Mutational analysis of a nanobody against a DsrE family protein

The target was a DsrE family protein from Thioalkalivibrio: MDALLETNPPPHGVMFLIRNEREDALVELLPRARYYIERMQARLPGTHMAVISYGPELVALSHAKRADYPGLQDEAVALAQMDNVDLHLCGAFAADVNLDAGDFPPELDVVPSSTATYQDYEALGYETIVLQPAW

The starting nanobody, numbered sequentially along its chain, was: QVQLQESGGGLVQAGGSLRLSCAASGSDSFVFSMGWYRQAPGKLRELVAAIDIFGDTKYADSVKGRFTISRDNAKNTVYLQMNSLKAEDTAVYYCNALGLLRLREYEYWGQGTQVTVSS

Modelled complex:
């Protein structure tokens, strides 16, 4: 029995929530989210995966930070382009730090409010996985 | 459930070496990272080294250049090679793993292995 994905019935989708005070948190968390997503989709084909970044960590994905975090923006774009995967950035938080959708790669979905996006997924019966840096 | 078993601790003279091993067993989980923490008497538990499934590593500043973490994915085992040991490396060393089980992320801990560095 595969205890990792033991659900009955299977989830309609899965959302990964990321909010962290460390600007560099996505250096650890994006590869980890991708690893989990790939393993889950292998066992639950067609399941939608959403990643929601809504804190200071999202700043690392801006164009201005590309040189500070080599490869990170490219990792985020690659994740967002996977089948049945979306990566959302909180536009409300971005605005609080004087960033807008144009400051990020266009493949990344800057949503007006992560709260509203979260609530929409919750209403659709998505399972929630909160990610925190381990190190 | 993931179960972690440490081995390889003991008594060693300053300047010497030890190799710690940690084997993960009994698991249907997706283990992403494994690593080592240590705790000396009267001190907080601190990260020593960690390695993820992709081979990316992190080290505490105090051990950088002296300790090397490695992982054998086929054996589900992590190793810590500890060289140039110092008295301040004396501690209980705990294996740690992070992974996904039943759509939730869990942190797993071993029982600990004593490392004592004498002068």
């Amino acid at each position: 029995m595969d205890a990792l994905l033991e659900t009955n019935p299977p989830p309609h989708g899965v959302m990964f929530l990321i909010r962290n005070e460390r600007e560099d948190a996505l250096v650890e968390l994006l590869p980890r989210a991708r690893y989990y997503i790939e393993r889950m989709q292998a066992r639950l084909p067609g399941t939608h995966m959403a990643v929601i970044s809504y804190g200071p960590e999202l700043v690392a994905l801006s164009h201005a930070k590309r040189a500070d975090y080599p490869g990170l923006q490219d990792e985020a774009v690659a994740l967002a382009q996977m089948d049945n995967v979306d990566l959302h950035l909180c536009g409300a938080f971005a605005a609080d730090v004087n960033l807008d959708a144009g400051d990020f790669p266009p493949e990344l979905d800057v949503v007006p409010s992560s709260t509203a996006t979260y609530q929409d997924y919750e209403a659709l019966g998505y399972e929630t996985i909160v990610l925190q840096p381990a190190w | 459930q993931v179960q972690l078993q440490e081995s390889g601790g003991g008594l060693v003279q300053a300047g010497g070496s030890l190799r710690l091993s940690c084997a993960a067993s009994g698991s249907d989980s997706f283990v992403f990272s494994m690593g080592w923490y240590r705790q000396a008497p009267g001190k907080l538990r601190e990260l020593v080294a960690a390695i993820d499934i992709f081979g990316d590593t992190k080290y505490a500043d105090s051990v950088k250049g002296r300790f090397t973490i490695s992982r054998d994915n086929a054996k589900n085992t992590v190793y810590l090679q500890m060289n140039s040991l110092k008295a301040e490396d004396t501690a209980v060393y705990y294996c740690n793993a992070l992974g996904l089980l039943r759509l939730r992320e869990y942190e797993y801990w071993g029982q600990g292995t004593q490392v004592t560095v004498s002068s």

All structures and effects on binding were computed rather than measured, and are at best plausible estimates.

1. If tested, the variant carrying D28E in CDR1 and L98A in CDR3 was expected to fall far behind the starting design, the first incumbent. D28 had rested against target A3, and L98 against target R32. The variant could not be placed reliably, so its contacts were unknown. Alanine may have been too short to cover the aliphatic part of R32, but its effect could not be separated from that of the longer acidic side chain. Neither mutation was kept.

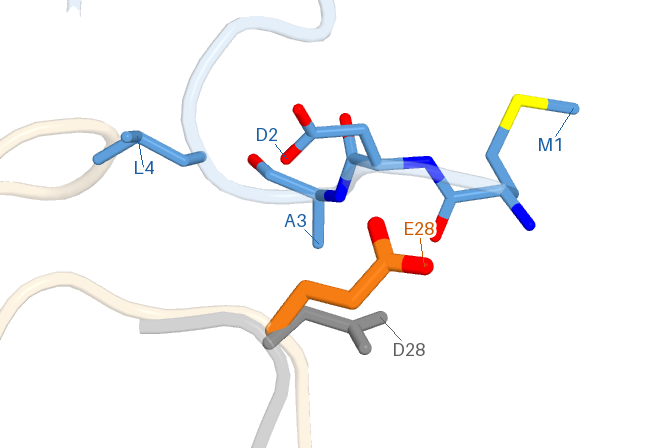
D28E overlaid on the incumbent's pose near target M1, D2, A3 and L4, with the old side chain in gray, the new one in orange and target residues in blue. Dashes in these pictures mark polar contacts in a single prediction; the discussion ignores those that don't recur across predictions.

2. Per the model, binding after the CDR1 mutations F32V and S33K dropped sharply relative to the incumbent. F32 had nestled among the target's helical residues P31, R32, Y35 and Y36, while S33 lay against target W135. No dependable binding geometry emerged. Valine probably could not fill the space of the phenyl ring, and lysine brought length and charge beside the tryptophan, so either could have contributed. The pair was discarded.

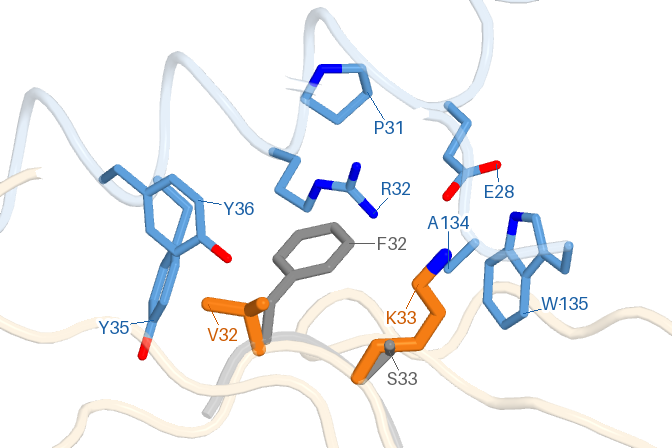
F32V and S33K overlaid on the incumbent's pose, with target P31, R32, Y35, Y36 and W135.

3. With A50V and I53M, both in CDR2, the modelled complex seemed more loosely bound than the incumbent. A50 had contacted target W135, and I53 target Y35. Both replacements were hydrophobic, one bulkier and the other more flexible, which suggested a problem of shape rather than polarity. The variant's position was too uncertain to implicate either, and the starting design was retained.

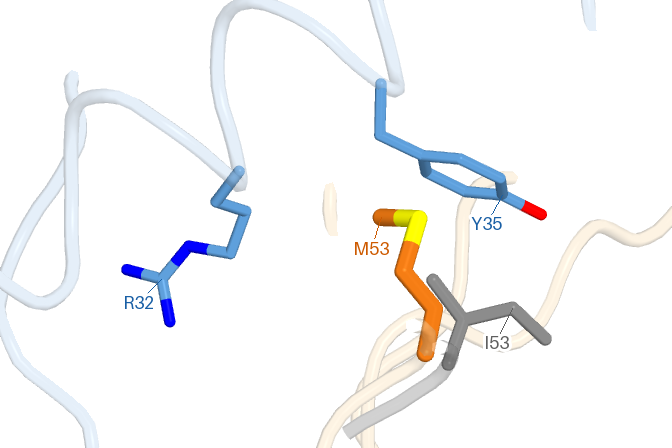
I53M overlaid on the incumbent's pose beside target R32 and Y35.

4. F54M in CDR2 and L100I in CDR3 appeared to impair predicted binding severely. F54 had lain against target P31 and Y35, while L100 reached a largely hydrophobic group formed by target L4, Y36, M40 and I129. The variant gave no trustworthy interface. Losing a flat ring at position 54, or moving the branch point toward the backbone at position 100, might have spoiled the fit. Both mutations were dropped.

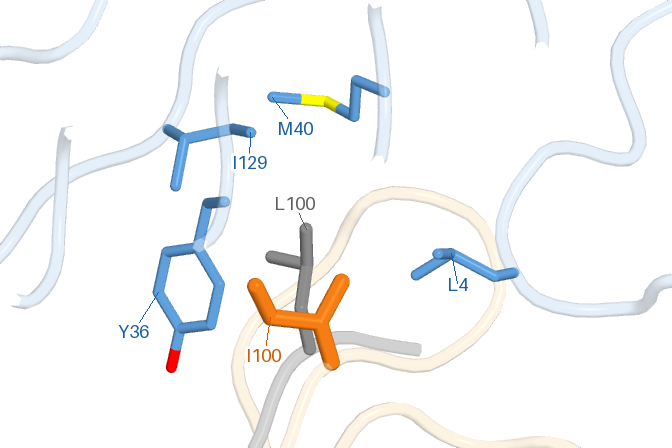
L100I overlaid on the incumbent's pose among target L4, Y36, M40 and I129.

5. A variant combining F30I in CDR1 with L103Y in CDR3 was predicted to come out far ahead of the incumbent. F30 had touched target L4, R39 and R43, whereas I30 kept R39 and met target D2, Y35 and Y36. L103 had contacted target T7 and E127 and formed a backbone hydrogen bond with target L4; Y103 kept E127 and reached target P11, M40 and I129. Binder R102 gained contact with target L4 but lost its salt bridge to target E6 and its backbone hydrogen bond to target A3, which binder L101 also left. Packing against the target's helix and strand plausibly outweighed these losses at its N-terminus, although neither mutation could be credited alone. This variant became the incumbent.

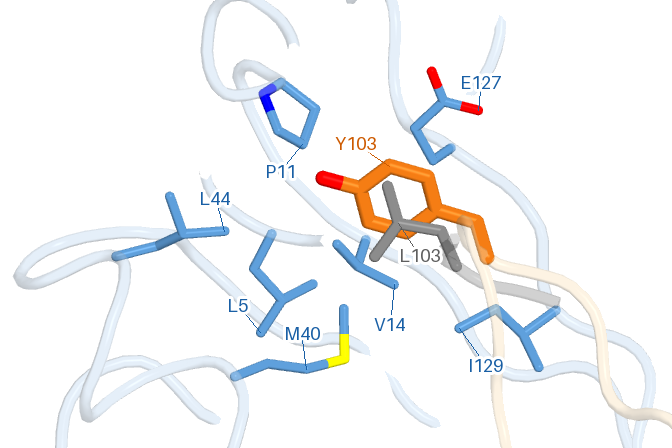
L103Y with target P11, V14, M40, E127 and I129.

6. After F32N alone, computed binding moved downward relative to the incumbent. N32 still touched target R32 and Y36 but no longer reached target P31 or Y35. Elsewhere, binder D52 gained contact with target W135, and binder L100 lost target M40. A small polar amide was presumably a poor substitute for a ring spanning this proline and tyrosine surface, and F32 was retained.

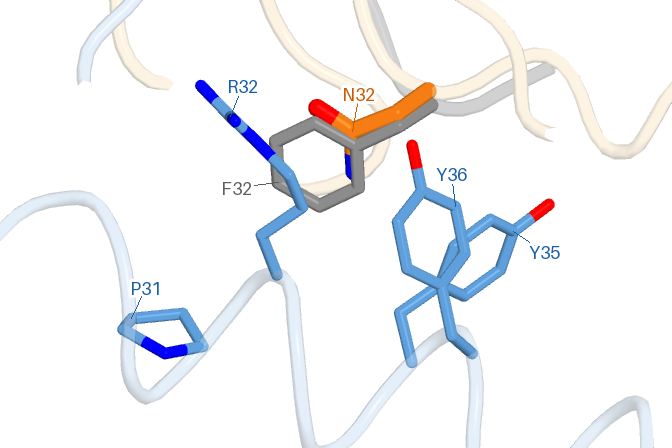
F32N with target P31, R32, Y35 and Y36.

7. With F32L and the CDR3 mutation L101M, the predicted complex seemed much more loosely bound. In the incumbent, F32 occupied its site on the target helix and L101 touched target L4; the new side chains could not be located with confidence. The result was consistent with position 32 needing aromatic shape as well as hydrophobicity, though L101M may have shared responsibility. Neither was carried forward.

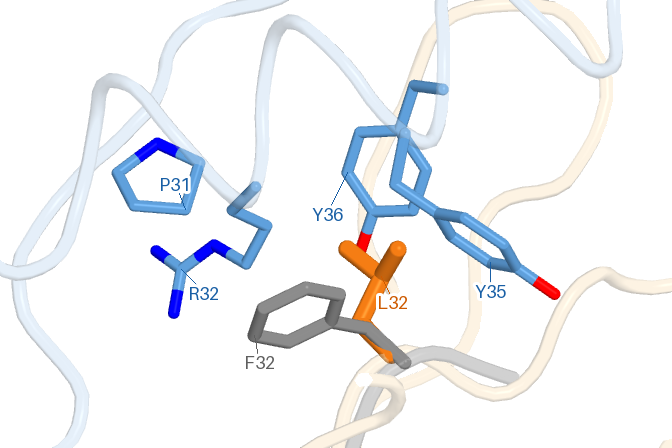
F32L overlaid on the incumbent's pose, with target P31, R32, Y35 and Y36.

8. Y103G appeared to weaken modelled binding greatly. It removed the side chain that had bridged target P11, M40, E127 and I129, and no convincing arrangement of the complex remained. This single mutation supported a major role for the tyrosine, although glycine may also have made CDR3 more mobile. The incumbent kept Y103.

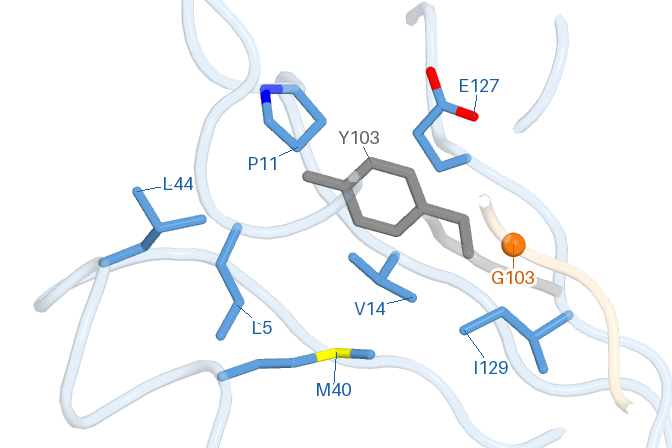
Y103G with target P11, V14, M40, E127 and I129.

9. If tested, S33I was expected to finish ahead of the incumbent. S33 had by this stage no consistent contact with the target, whereas I33 settled against target W135. Binder E105 lost its packing against target R32. The gain probably arose because a branched hydrocarbon covers an indole ring better than a small hydroxyl-bearing side chain does. S33I was adopted.

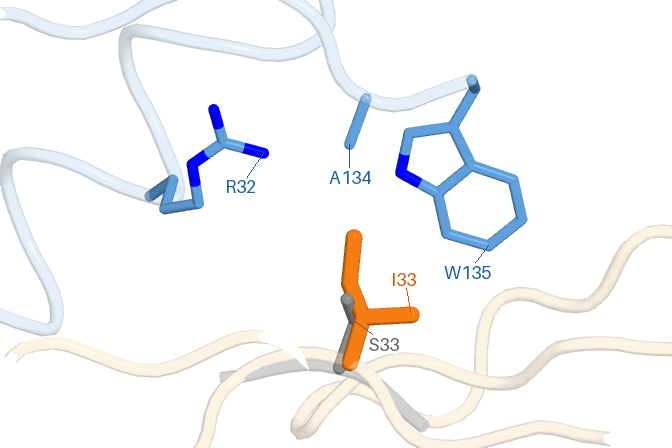
S33I with target R32, A134 and W135.

10. Per the model, binding after I53P in CDR2 and G99A in CDR3 moved upward. P53 contacted target Y35 as isoleucine had, and A99, like glycine, only grazed target Y36. The backbone of binder S29 gained a hydrogen bond to target R43, while binder L100 lost contact with target M40. The mutated residues' own contacts thus did not explain the gain. Both mutations restrict backbone freedom and may have steadied the loops, and they entered the incumbent together.

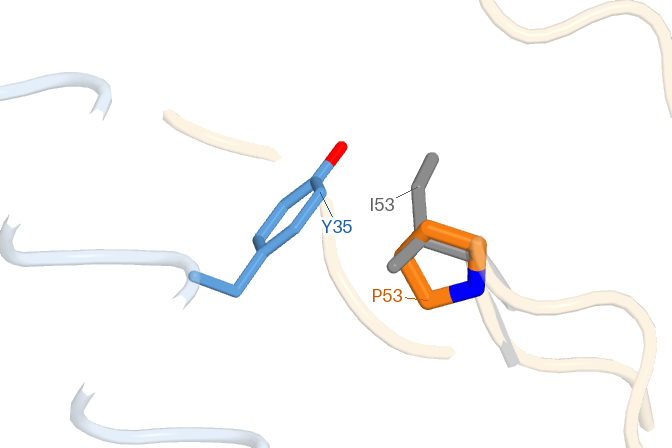
I53P beside target Y35.

11. With L100R, the computed complex seemed far less tightly bound than the incumbent. L100 had sat against target Y36 and I129, and the arginine variant found no reliable placement. A long, charged side chain was probably difficult to accommodate at this largely nonpolar site, where it would have to shed water. Leucine was retained.

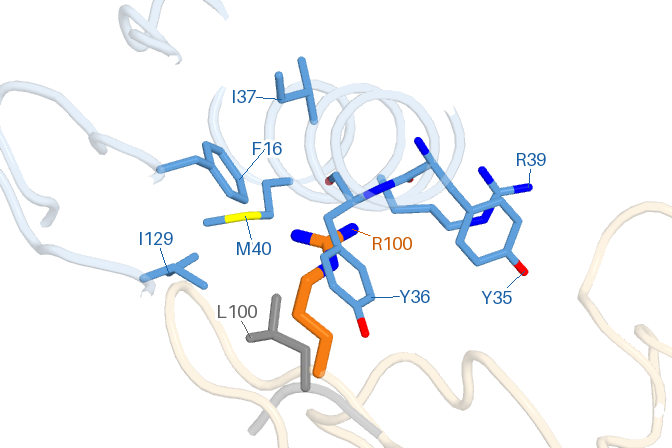
L100R overlaid on the incumbent's pose near target Y35, Y36, R39, M40 and I129.

12. V31Y in CDR1 and L98V in CDR3 appeared to reduce predicted binding substantially. Position 31 only brushed target Y35 with either side chain. L98 had pressed against target R32, but the shorter V98 made only marginal contact with target R32, Y36 and A134. Binder S29 lost its hydrogen bond to target R43, and new packing of binder I33 and E105 against target A134 and R32, respectively, seemingly did not compensate. Both variants that shortened L98 had thus fared poorly, though neither isolated that change. The pair was rejected.

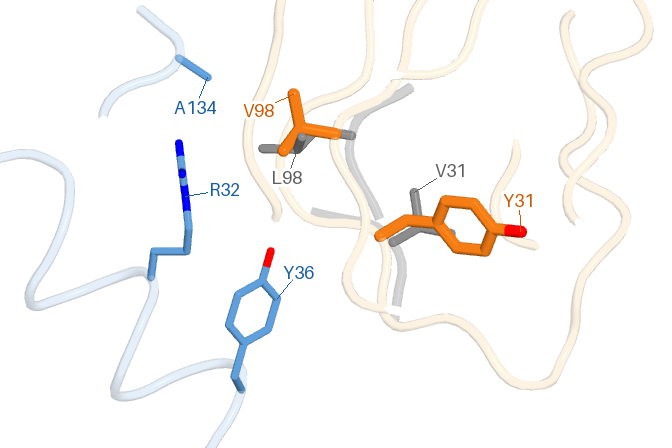
L98V and V31Y with target R32, Y36 and A134.

13. The variant bearing D52N and D56R in CDR2 was predicted to come out about level with the incumbent. N52 preserved the aspartate's contact with target W135, and position 56 remained at the fringe of that tryptophan. Removing one negative charge and reversing another made little net difference, suggesting that charge mattered little here. The incumbent was unchanged.

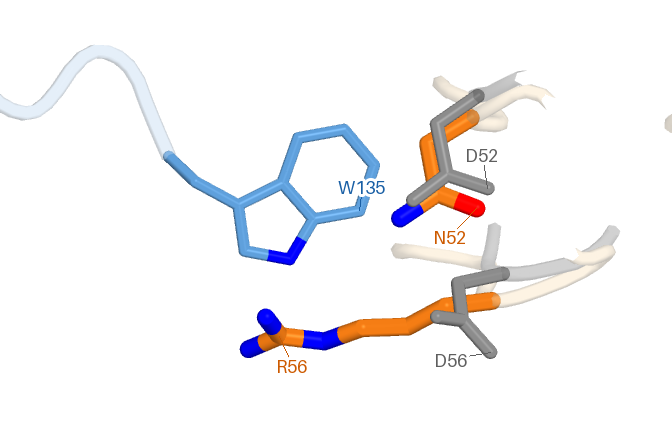
D52N and D56R beside target W135.

14. After I33Y, modelled binding moved neither appreciably up nor down. Y33 kept the contact with target W135, extended to target A134 and E28, and formed a hydrogen bond with E28. However, binder S29 lost its hydrogen bond to target R43, and binder D52 no longer lay against W135. These gains and losses may have cancelled, and I33 stayed.

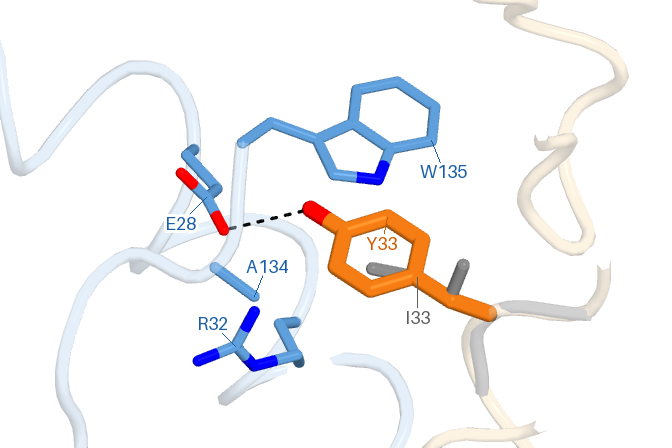
I33Y with target E28, R32, A134 and W135.

15. With A50F and L100W, the complex was predicted to be much more loosely bound. A50 had adjoined target W135, and L100 target Y36 and I129. No credible interface was obtained, so crowding by one or both large rings remained only a possible explanation. Neither mutation was kept.

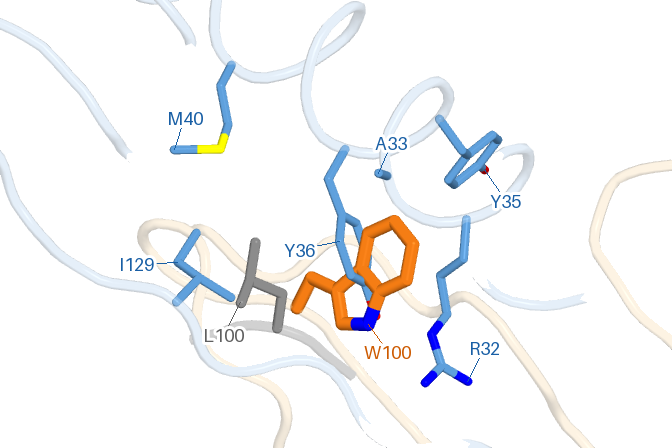
L100W overlaid on the incumbent's pose near target R32, Y35, Y36, M40 and I129.

The best design overall was variant 10, which carried F30I, S33I, I53P, G99A and L103Y and was predicted to bind far better than the starting nanobody: QVQLQESGGGLVQAGGSLRLSCAASGSDSIVFIMGWYRQAPGKLRELVAAIDPFGDTKYADSVKGRFTISRDNAKNTVYLQMNSLKAEDTAVYYCNALALLRYREYEYWGQGTQVTVSS

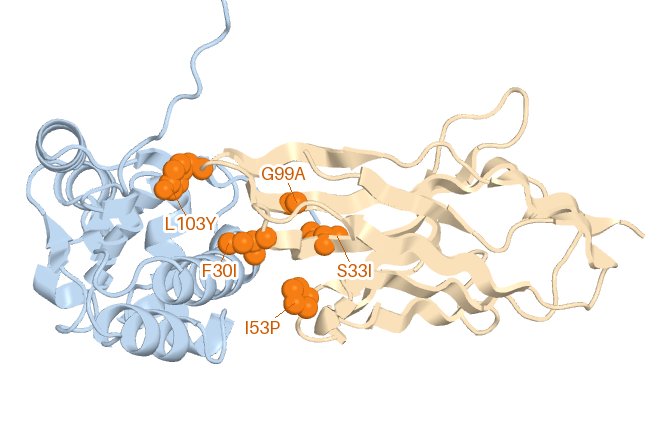
The whole final complex, with the target in pale blue, the binder in pale orange and side chains that differ from the start as orange spheres.

Taken together, the predictions favored hydrophobic coverage of the target's helical face at P31, R32, Y35, Y36 and R39. Binder I30, F32, P53 and F54 supplied it, with the clearest evidence for phenylalanine at position 32. In CDR3 they favored leucine at position 100, against target Y36 and I129, and tyrosine at position 103, spanning target P11, V14, M40, E127 and I129. Target W135 was better served by isoleucine or tyrosine at binder position 33 than by serine. Polar contacts complemented this packing: binder E105 formed a salt bridge with target R32 and a hydrogen bond with target Y36, and the backbones of binder D28 and S29 bonded to target R43. Binder P53 and A99 were favored as a pair, while the charge changes at positions 52 and 56 were tolerated together.

The predictions argued most directly against a small polar residue at binder position 32, arginine at position 100 and removal of the side chain at position 103. With less certainty, because the mutations came in pairs, they also discouraged shortening L98, enlarging A50, replacing the rings of F32 or F54 with nonaromatic side chains, and altering the branching or bulk of L100.